# Minibinder design against a Daphnia CUB domain-containing protein

Target, the CUB domain-containing protein: MIQFRTPEIKNSKTFNWRITTITPTVQYLVGEKGTLKSPNYPATYPDSSDFRWNIVTAPHTKIQLLFALLETQEEFDFLYVYDGPTINSQLLLEKSGSEPLPFAVNSSTNQVLVRLTSDEAKAFPGFLAVYSTL

Starting binder: EEEEEEEEEELSKEEKKQIMADIFEEMLLVLMELKDKELMKEFAIDFKEMFKSLGSEDFGEMLEKMKEKFEEILERHEEEKEEEEEEEEEEQ

Co-folded model of the target and the binder:
Amino acid sequence: MIQFRTPEIKNSKTFNWRITTITPTVQYLVGEKGTLKSPNYPATYPDSSDFRWNIVTAPHTKIQLLFALLETQEEFDFLYVYDGPTINSQLLLEKSGSEPLPFAVNSSTNQVLVRLTSDEAKAFPGFLAVYSTL
Amino acid sequence: EEEEEEEEEELSKEEKKQIMADIFEEMLLVLMELKDKELMKEFAIDFKEMFKSLGSEDFGEMLEKMKEKFEEILERHEEEKEEEEEEEEEEQ
């Protein structure tokens, strides 16, 4: 069963219970390979945002992500990668700032969540990444 | 008369950046299939250098350089794969 079929998650413009609410924007990437990038890349990503990419591949496969480019506001804007479909999954990566060299992240499951959060100030180009099935 | 499908018109710097990023994205996807992280990292580093020089070089020439580098990477991958296969067969 595909858990990314949650209407309330896709339409997170509805009123959520939180004081400093940032409504997540979730994209689902279904396929054996693909790309993902921060909003507006190569221009700068929006302020005060929580963007999520849920990658789903065939059962019994694993995912390799390569982040070719990463540039965010160090210590304020973060890239996260979770080994599974939610932020409660095991955290594989938490990075902030500029990475001068590309880097890879491998999952242990067929689902990965990539997440980019940004604060109220100073936006950067963000990231460009590709993924494939192992 | 004028065909809006023509890409030879002067593109803004932002449009050129977007085109280069889009092409790079597709090239990376192909390289990811090769499962050779070192070559992908090399290509990404080269892209960053070409991207920085956008505006100081002719755009068509930059696109050709990207294509040539991409093809070079693909060829080197094939050669390295063949070398690895030979070593495994000989030294096992």

Every structure and binding outcome here comes from computation rather than experiment.

## Round 1

Binder Leu28 rests against target Ala68 and Val130, Lys35 grazes target Thr133, and Lys37 meets target Gln64. What follows from Leu28 to Ile, Lys35 to Val and Lys37 to Asn?

Result: Predicted affinity falls. No reliable pose emerges, so the cause is unclear. The starting binder remains the working design.

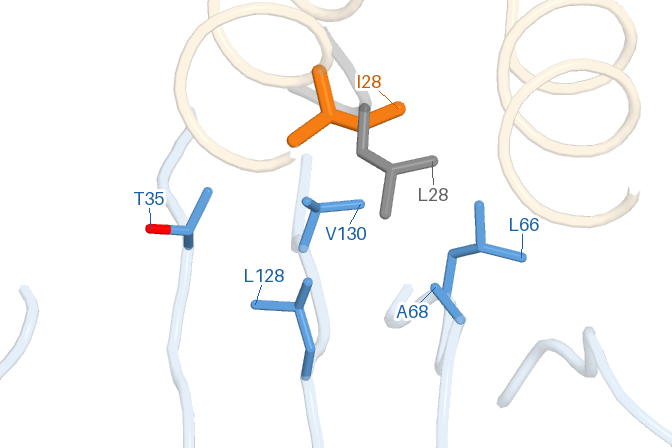
Leu28 to Ile near target Ala68, Leu128 and Val130, with the old side chain gray, the new one orange and target residues blue. Dashes in these pictures mark polar contacts in a single prediction; the discussion ignores those that don't recur across predictions.

## Round 2

Binder Lys37 touches target Gln64, Ala44 lies against target Ala68 and Pro102, and Phe51 meets target Pro42. How do Lys37 to Gln, Ala44 to Trp and Phe51 to Ser fare?

Result: The variant is predicted to bind more weakly, and its placement is uncertain. Tryptophan may overfill alanine's space, while serine offers Pro42 little nonpolar surface.

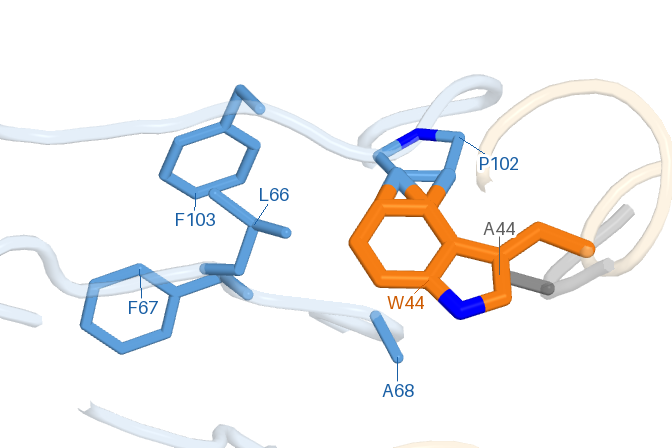
Ala44 to Trp near target Leu66, Ala68 and Pro102.

## Round 3

Binder Glu33 forms a salt bridge with target Lys33, and binder Lys37 contacts target Gln64. What do Glu33 to Lys and Lys37 to Thr do?

Result: Predicted affinity is about unchanged, and the working design stays. Position 33 now puts like charges together, but binder Thr37 hydrogen-bonds to Gln64 and binder Lys48 gains a salt bridge with target Glu99. These effects may cancel.

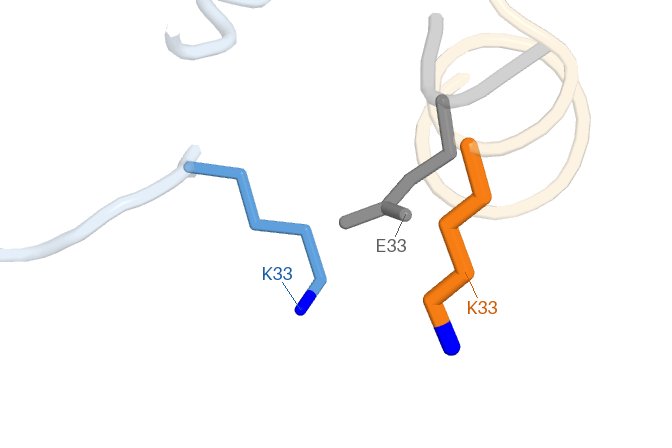
Glu33 to Lys beside target Lys33.

## Round 4

Binder Lys35, in a loop, brushes target Thr133, while helical Ala44 contacts target Ala68 and Pro102. What happens with Lys35 to Leu and Ala44 to Gly?

Result: The pair underperforms in silico, without a dependable pose. Glycine removes the contacting methyl group and may loosen the helix.

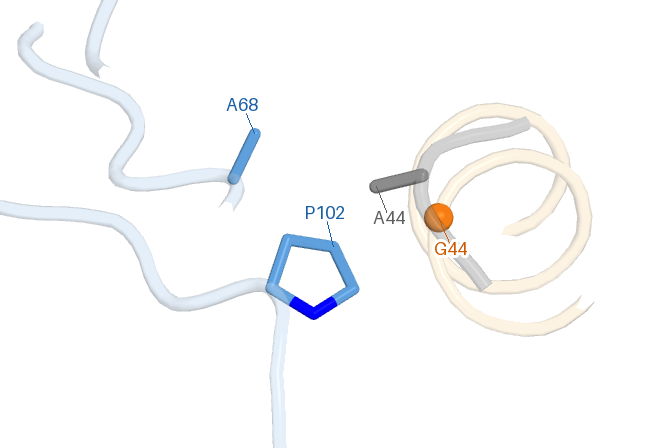
Ala44 to Gly near target Ala68 and Pro102.

## Round 5

Binder Met32 lies across target Gln64, Leu65, Val130, Tyr131 and Ser132, and Ala44 faces target Ala68 and Pro102. What comes of Met32 to Tyr with Ala44 to Trp?

Result: Predicted affinity drops sharply, and docking is uncertain. Two bulky rings may hold the binder's helices away from the target's strands.

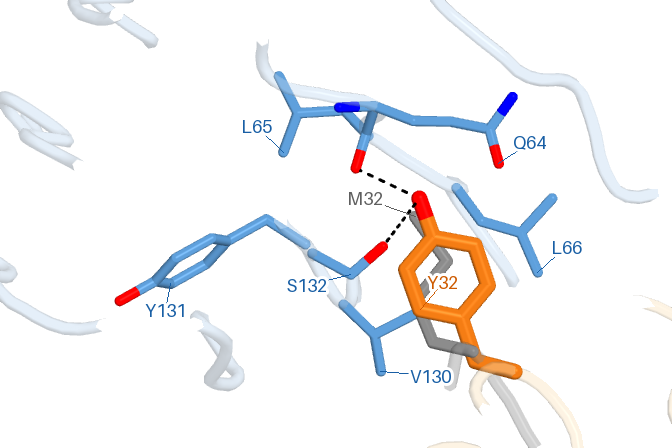
Met32 to Tyr near target Gln64, Val130 and Ser132.

## Round 6

Binder Phe24 covers target Ala68, Leu69 and Leu128, and Met40 touches target Leu66. How does the binder respond to Phe24 to Tyr and Met40 to Glu?

Result: It is predicted to bind much worse and has no settled pose. Burying a hydroxyl or a charge against these nonpolar residues could be costly.

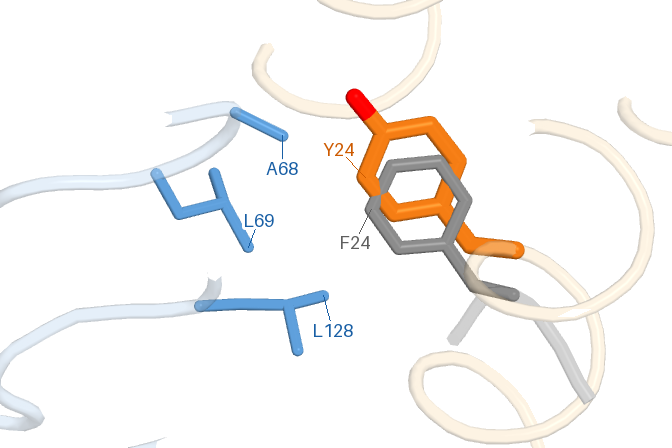
Phe24 to Tyr near target Ala68, Leu69 and Leu128.

## Round 7

Binder Ala21 meets target Tyr41 and Pro42, Leu28 meets target Ala68 and Val130, and Met32 spans the strands around Val130. What is the effect of Ala21 to Gly, Leu28 to His and Met32 to Arg?

Result: Predicted affinity decreases steeply, with no trustworthy pose. Histidine and arginine may be too polar here, and arginine too long.

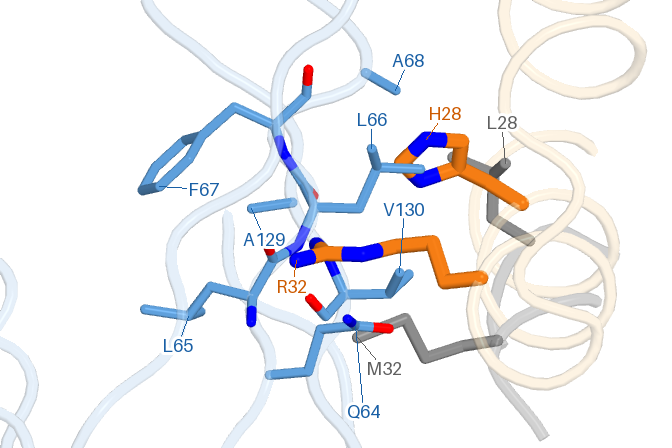
Met32 to Arg and Leu28 to His, overlaid on the earlier pose, near target Gln64, Ala68 and Val130.

## Round 8

Binder Ala21 contacts target Tyr41 and Pro42, Lys35 skims target Thr133, and Lys37 touches target Gln64. Where do Ala21 to Trp, Lys35 to Gln and Lys37 to Leu lead?

Result: The variant performs about equally in silico and is not kept. Trp21 additionally reaches target Leu69, Gln35 still skims Thr133, and Leu37 finds target Leu66 and Ala104. Losses may offset this, including binder Phe24's contact with Leu69 and binder Asp22's salt bridge to target Lys37.

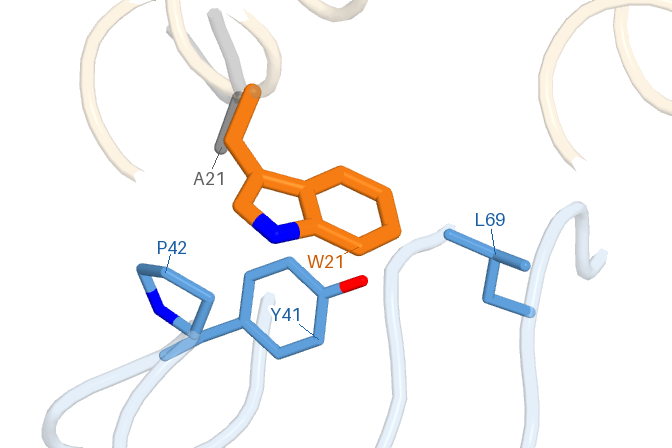
Ala21 to Trp near target Tyr41, Pro42 and Leu69.

## Round 9

Binder Glu2 has no consistent target contact, while Met32 touches target Gln64, Leu65 and Val130 through Ser132. What follows from Glu2 to Asn and Met32 to Ala?

Result: Predicted affinity rises greatly, and this becomes the working design. Asn2 stays off the interface, and Ala32 only grazes Val130 and Ser132. Neither mutation is tested alone, but a smaller residue 32 plausibly lets the helix seat better despite touching less.

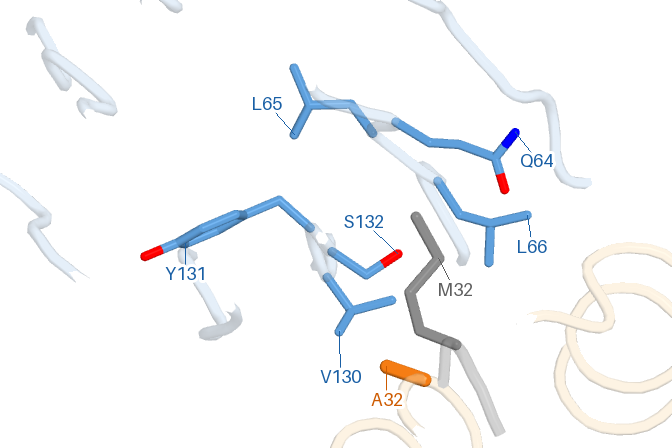
Met32 to Ala near target Gln64, Val130 and Ser132.

## Round 10

Binder Leu28 now contacts target Leu128 and Val130, with Ala32 lightly touching target Val130 and Ser132. How do Leu28 to Met and Ala32 to Met fare?

Result: The pair underperforms badly in silico, lacking a reliable pose. This fits crowding at position 32, although Met28 may contribute.

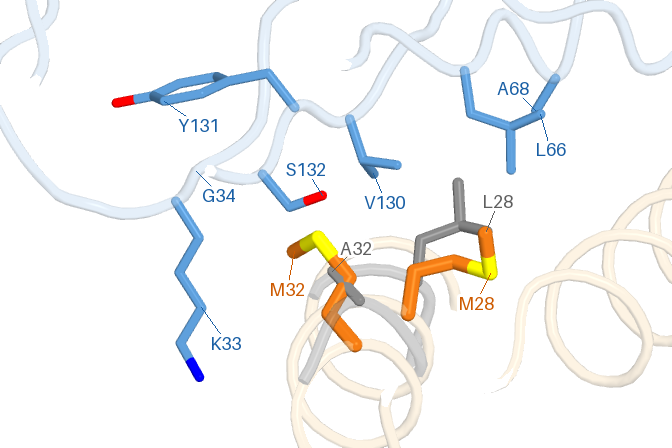
Ala32 to Met and Leu28 to Met near target Lys33, Ala68 and Val130.

## Round 11

Binder Leu28 sits on target Leu128 and Val130, and Ala44 on target Ala68 and Pro102. What do Leu28 to Arg and Ala44 to Val do?

Result: The binder is predicted to bind far more weakly, with its position unresolved. Arginine brings charge to a nonpolar patch, and branched valine suits helices less than alanine.

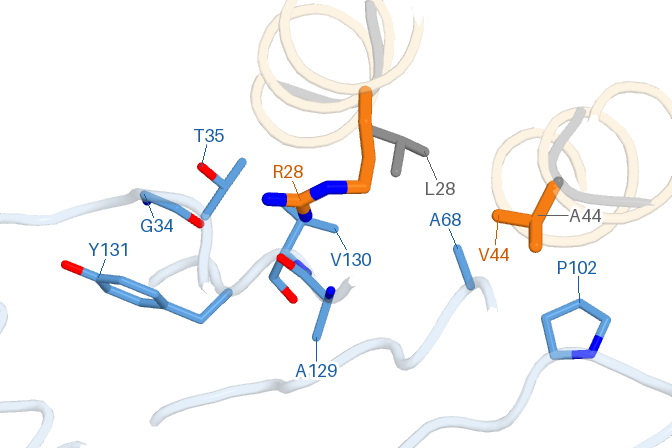
Leu28 to Arg and Ala44 to Val, overlaid on the earlier pose, near target Ala68, Pro102 and Val130.

## Round 12

Binder Phe24 contacts target Ala68 and Leu128, and Phe51 target Pro42. Binder Lys48 touches target Leu69 and hydrogen-bonds to the backbone of target Glu99 and Pro100. What happens with Phe24 to Val, Lys48 to Arg and Phe51 to Ser?

Result: Predicted affinity falls steeply. Val24 merely brushes Leu128, Ser51 only grazes Leu69, and Arg48 rests on Pro100 without those hydrogen bonds. Removing both rings probably costs important hydrophobic packing.

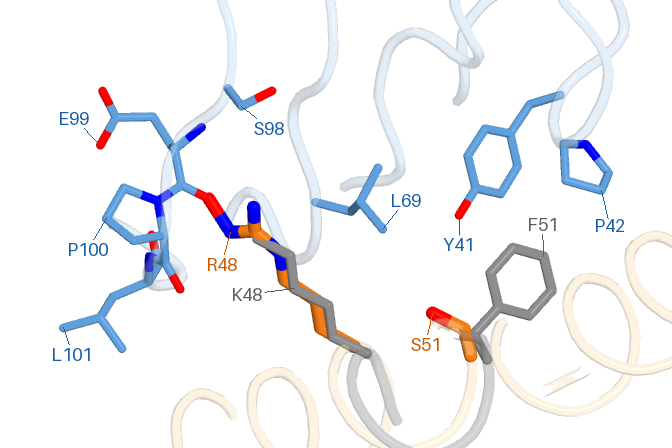
Lys48 to Arg and Phe51 to Ser near target Pro42, Leu69 and Pro100.

## Round 13

Binder Ala21 faces target Tyr41 and Pro42, Leu28 target Leu128 and Val130, and Ile45 target Leu101 and Pro102. What comes of Ala21 to Tyr, Leu28 to Met and Ile45 to Tyr?

Result: Predicted affinity decreases greatly, and no credible pose explains why. Round 8 accommodates tryptophan at 21, so bulk there is a doubtful explanation by itself.

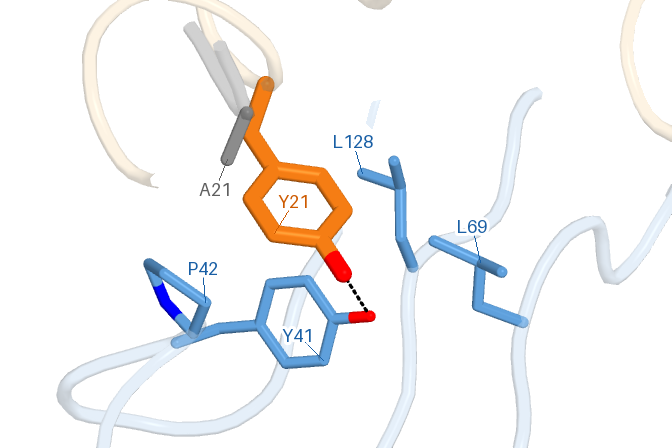
Ala21 to Tyr near target Tyr41, Pro42 and Leu69.

## Round 14

Binder Leu28 touches target Leu128 and Val130, Glu33 pairs with target Lys33, and Lys35 now hydrogen-bonds to target Thr133's backbone. How do Leu28 to Phe, Glu33 to Tyr and Lys35 to Asn perform?

Result: The variant is predicted to bind far worse, with uncertain docking. Phenylalanine may fit leucine's space poorly, and both polar interactions are at risk.

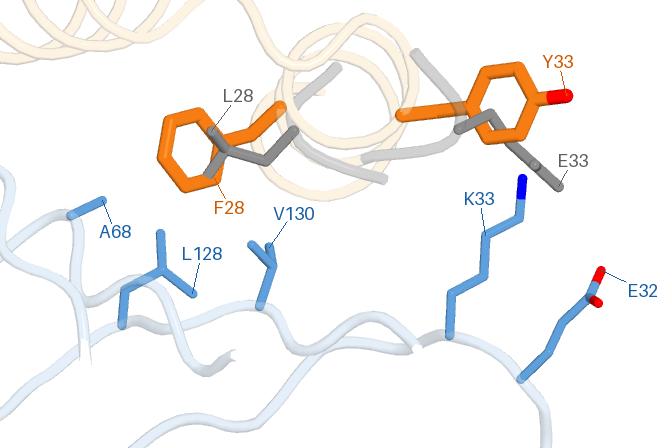
Leu28 to Phe and Glu33 to Tyr near target Lys33, Leu128 and Val130.

## Round 15

Binder Glu33 makes its salt bridge with target Lys33, and Phe47 leans on target Leu69. What is the effect of Glu33 to Ser and Phe47 to Tyr?

Result: The pair outperforms the working design in silico and replaces it. Ser33 hydrogen-bonds to Lys33, while Tyr47 keeps the Leu69 contact. These contacts do not clearly explain the gain, but, as in round 3, the salt bridge looks dispensable.

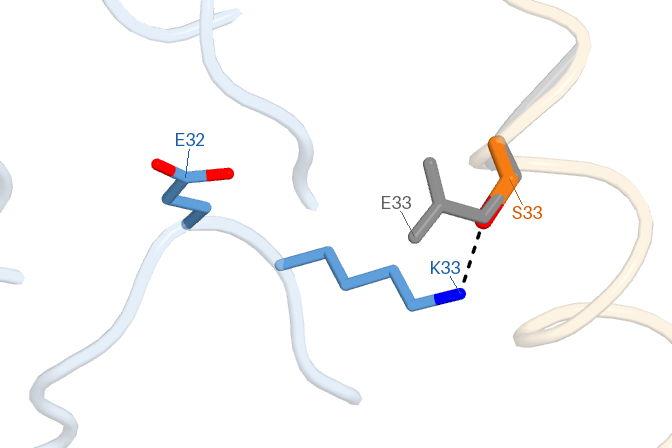
Glu33 to Ser near target Glu32 and Lys33.

## Round 16

Binder Lys37 touches target Gln64, and Lys41 target Leu66 and Pro102. Binder Lys48 contacts target Leu69 and hydrogen-bonds to target Glu99's backbone. What follows from Lys37 to Leu, Lys41 to Ile and Lys48 to Arg?

Result: The variant is predicted to bind more tightly and becomes the working design. Leu37 adds target Leu66 and Ala104, while Ile41 retains lysine's partners. Arg48 hydrogen-bonds to the backbone of target Ala68, Glu99 and Pro100. Binder Tyr47 trades its Leu69 contact for a hydrogen bond to target Tyr41.

Better nonpolar coverage and backbone bonding probably help. However, Leu37 and Arg48 also appear in rounds 8 and 12, respectively, without a gain, so context seems to matter.

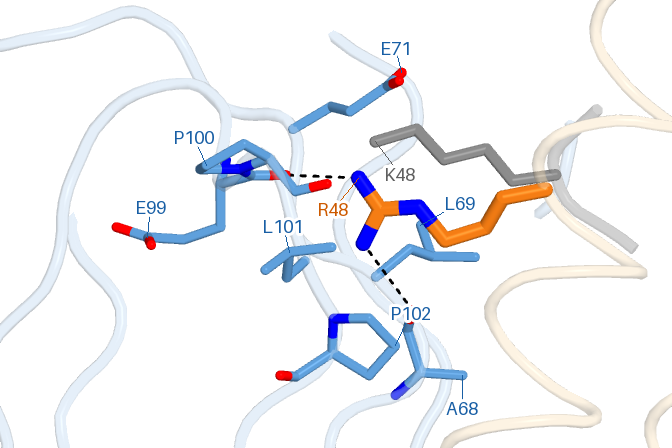
Lys48 to Arg near target Ala68, Glu99 and Pro100.

## Round 17

Binder Phe24 contacts target Ala68 and Leu128, and Leu28 touches target Val130. What do Phe24 to Glu and Leu28 to Tyr do?

Result: Predicted affinity decreases. Glu24 hydrogen-bonds to target Tyr41 and keeps Leu128, while Tyr28 covers Ala68, Leu128 and Val130. Binder Tyr47 loses its bond to Tyr41. The new contacts probably cannot repay placing a charge beside a hydrophobic surface.

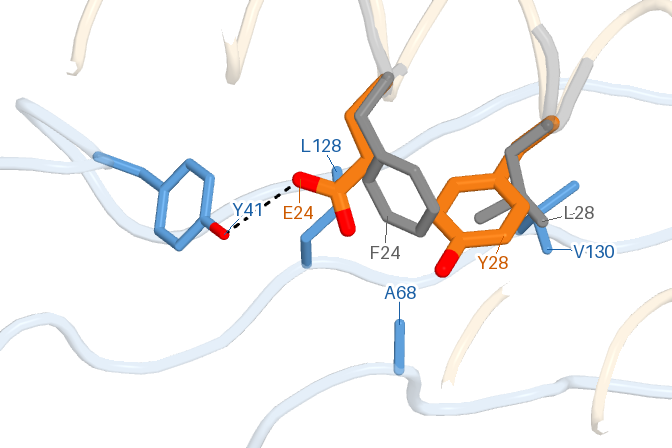
Leu28 to Tyr and Phe24 to Glu near target Tyr41, Ala68, Leu128 and Val130.

## What this target wants

The best design comes from round 16 and carries the mutations of rounds 9, 15 and 16. It has a confidently modelled interface and is predicted to bind far better than the starting binder.

Final binder: ENEEEEEEEELSKEEKKQIMADIFEEMLLVLASLKDLELMIEFAIDYREMFKSLGSEDFGEMLEKMKEKFEEILERHEEEKEEEEEEEEEEQ

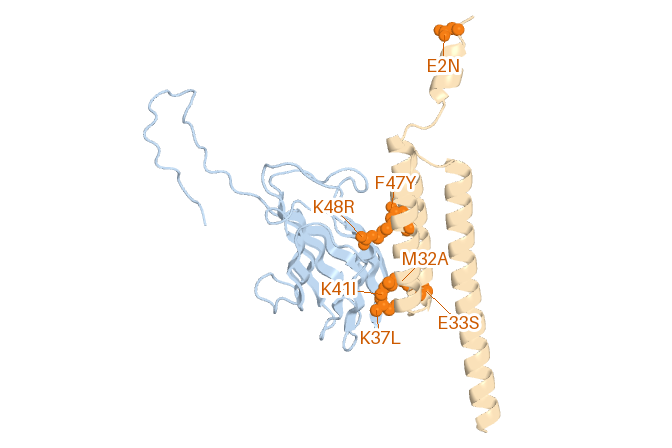
The final complex, with the target pale blue, the binder pale orange and mutated side chains as orange spheres.

The predictions favor two binder helices presenting nonpolar side chains. Phe24 and Leu28 cover target Ala68, Leu128 and Val130. Leu37, Ile41 and Ile45 cover the patch around target Leu66 and Pro102, and Phe51 meets target Pro42. Small alanines suit binder positions 32 and 44.

Around this core, the models favor polar partners: binder Glu25 for target Thr35 and Lys37, Ser33 for target Lys33, Tyr47 for target Tyr41, and Lys35 and Arg48 for the target's backbone.

They disfavor bulk at binder positions 32 and 44, charge on the nonpolar patches, and replacing Phe24, Leu28, Ala44 or Phe51. Because every round combines mutations, each single-position preference remains an inference.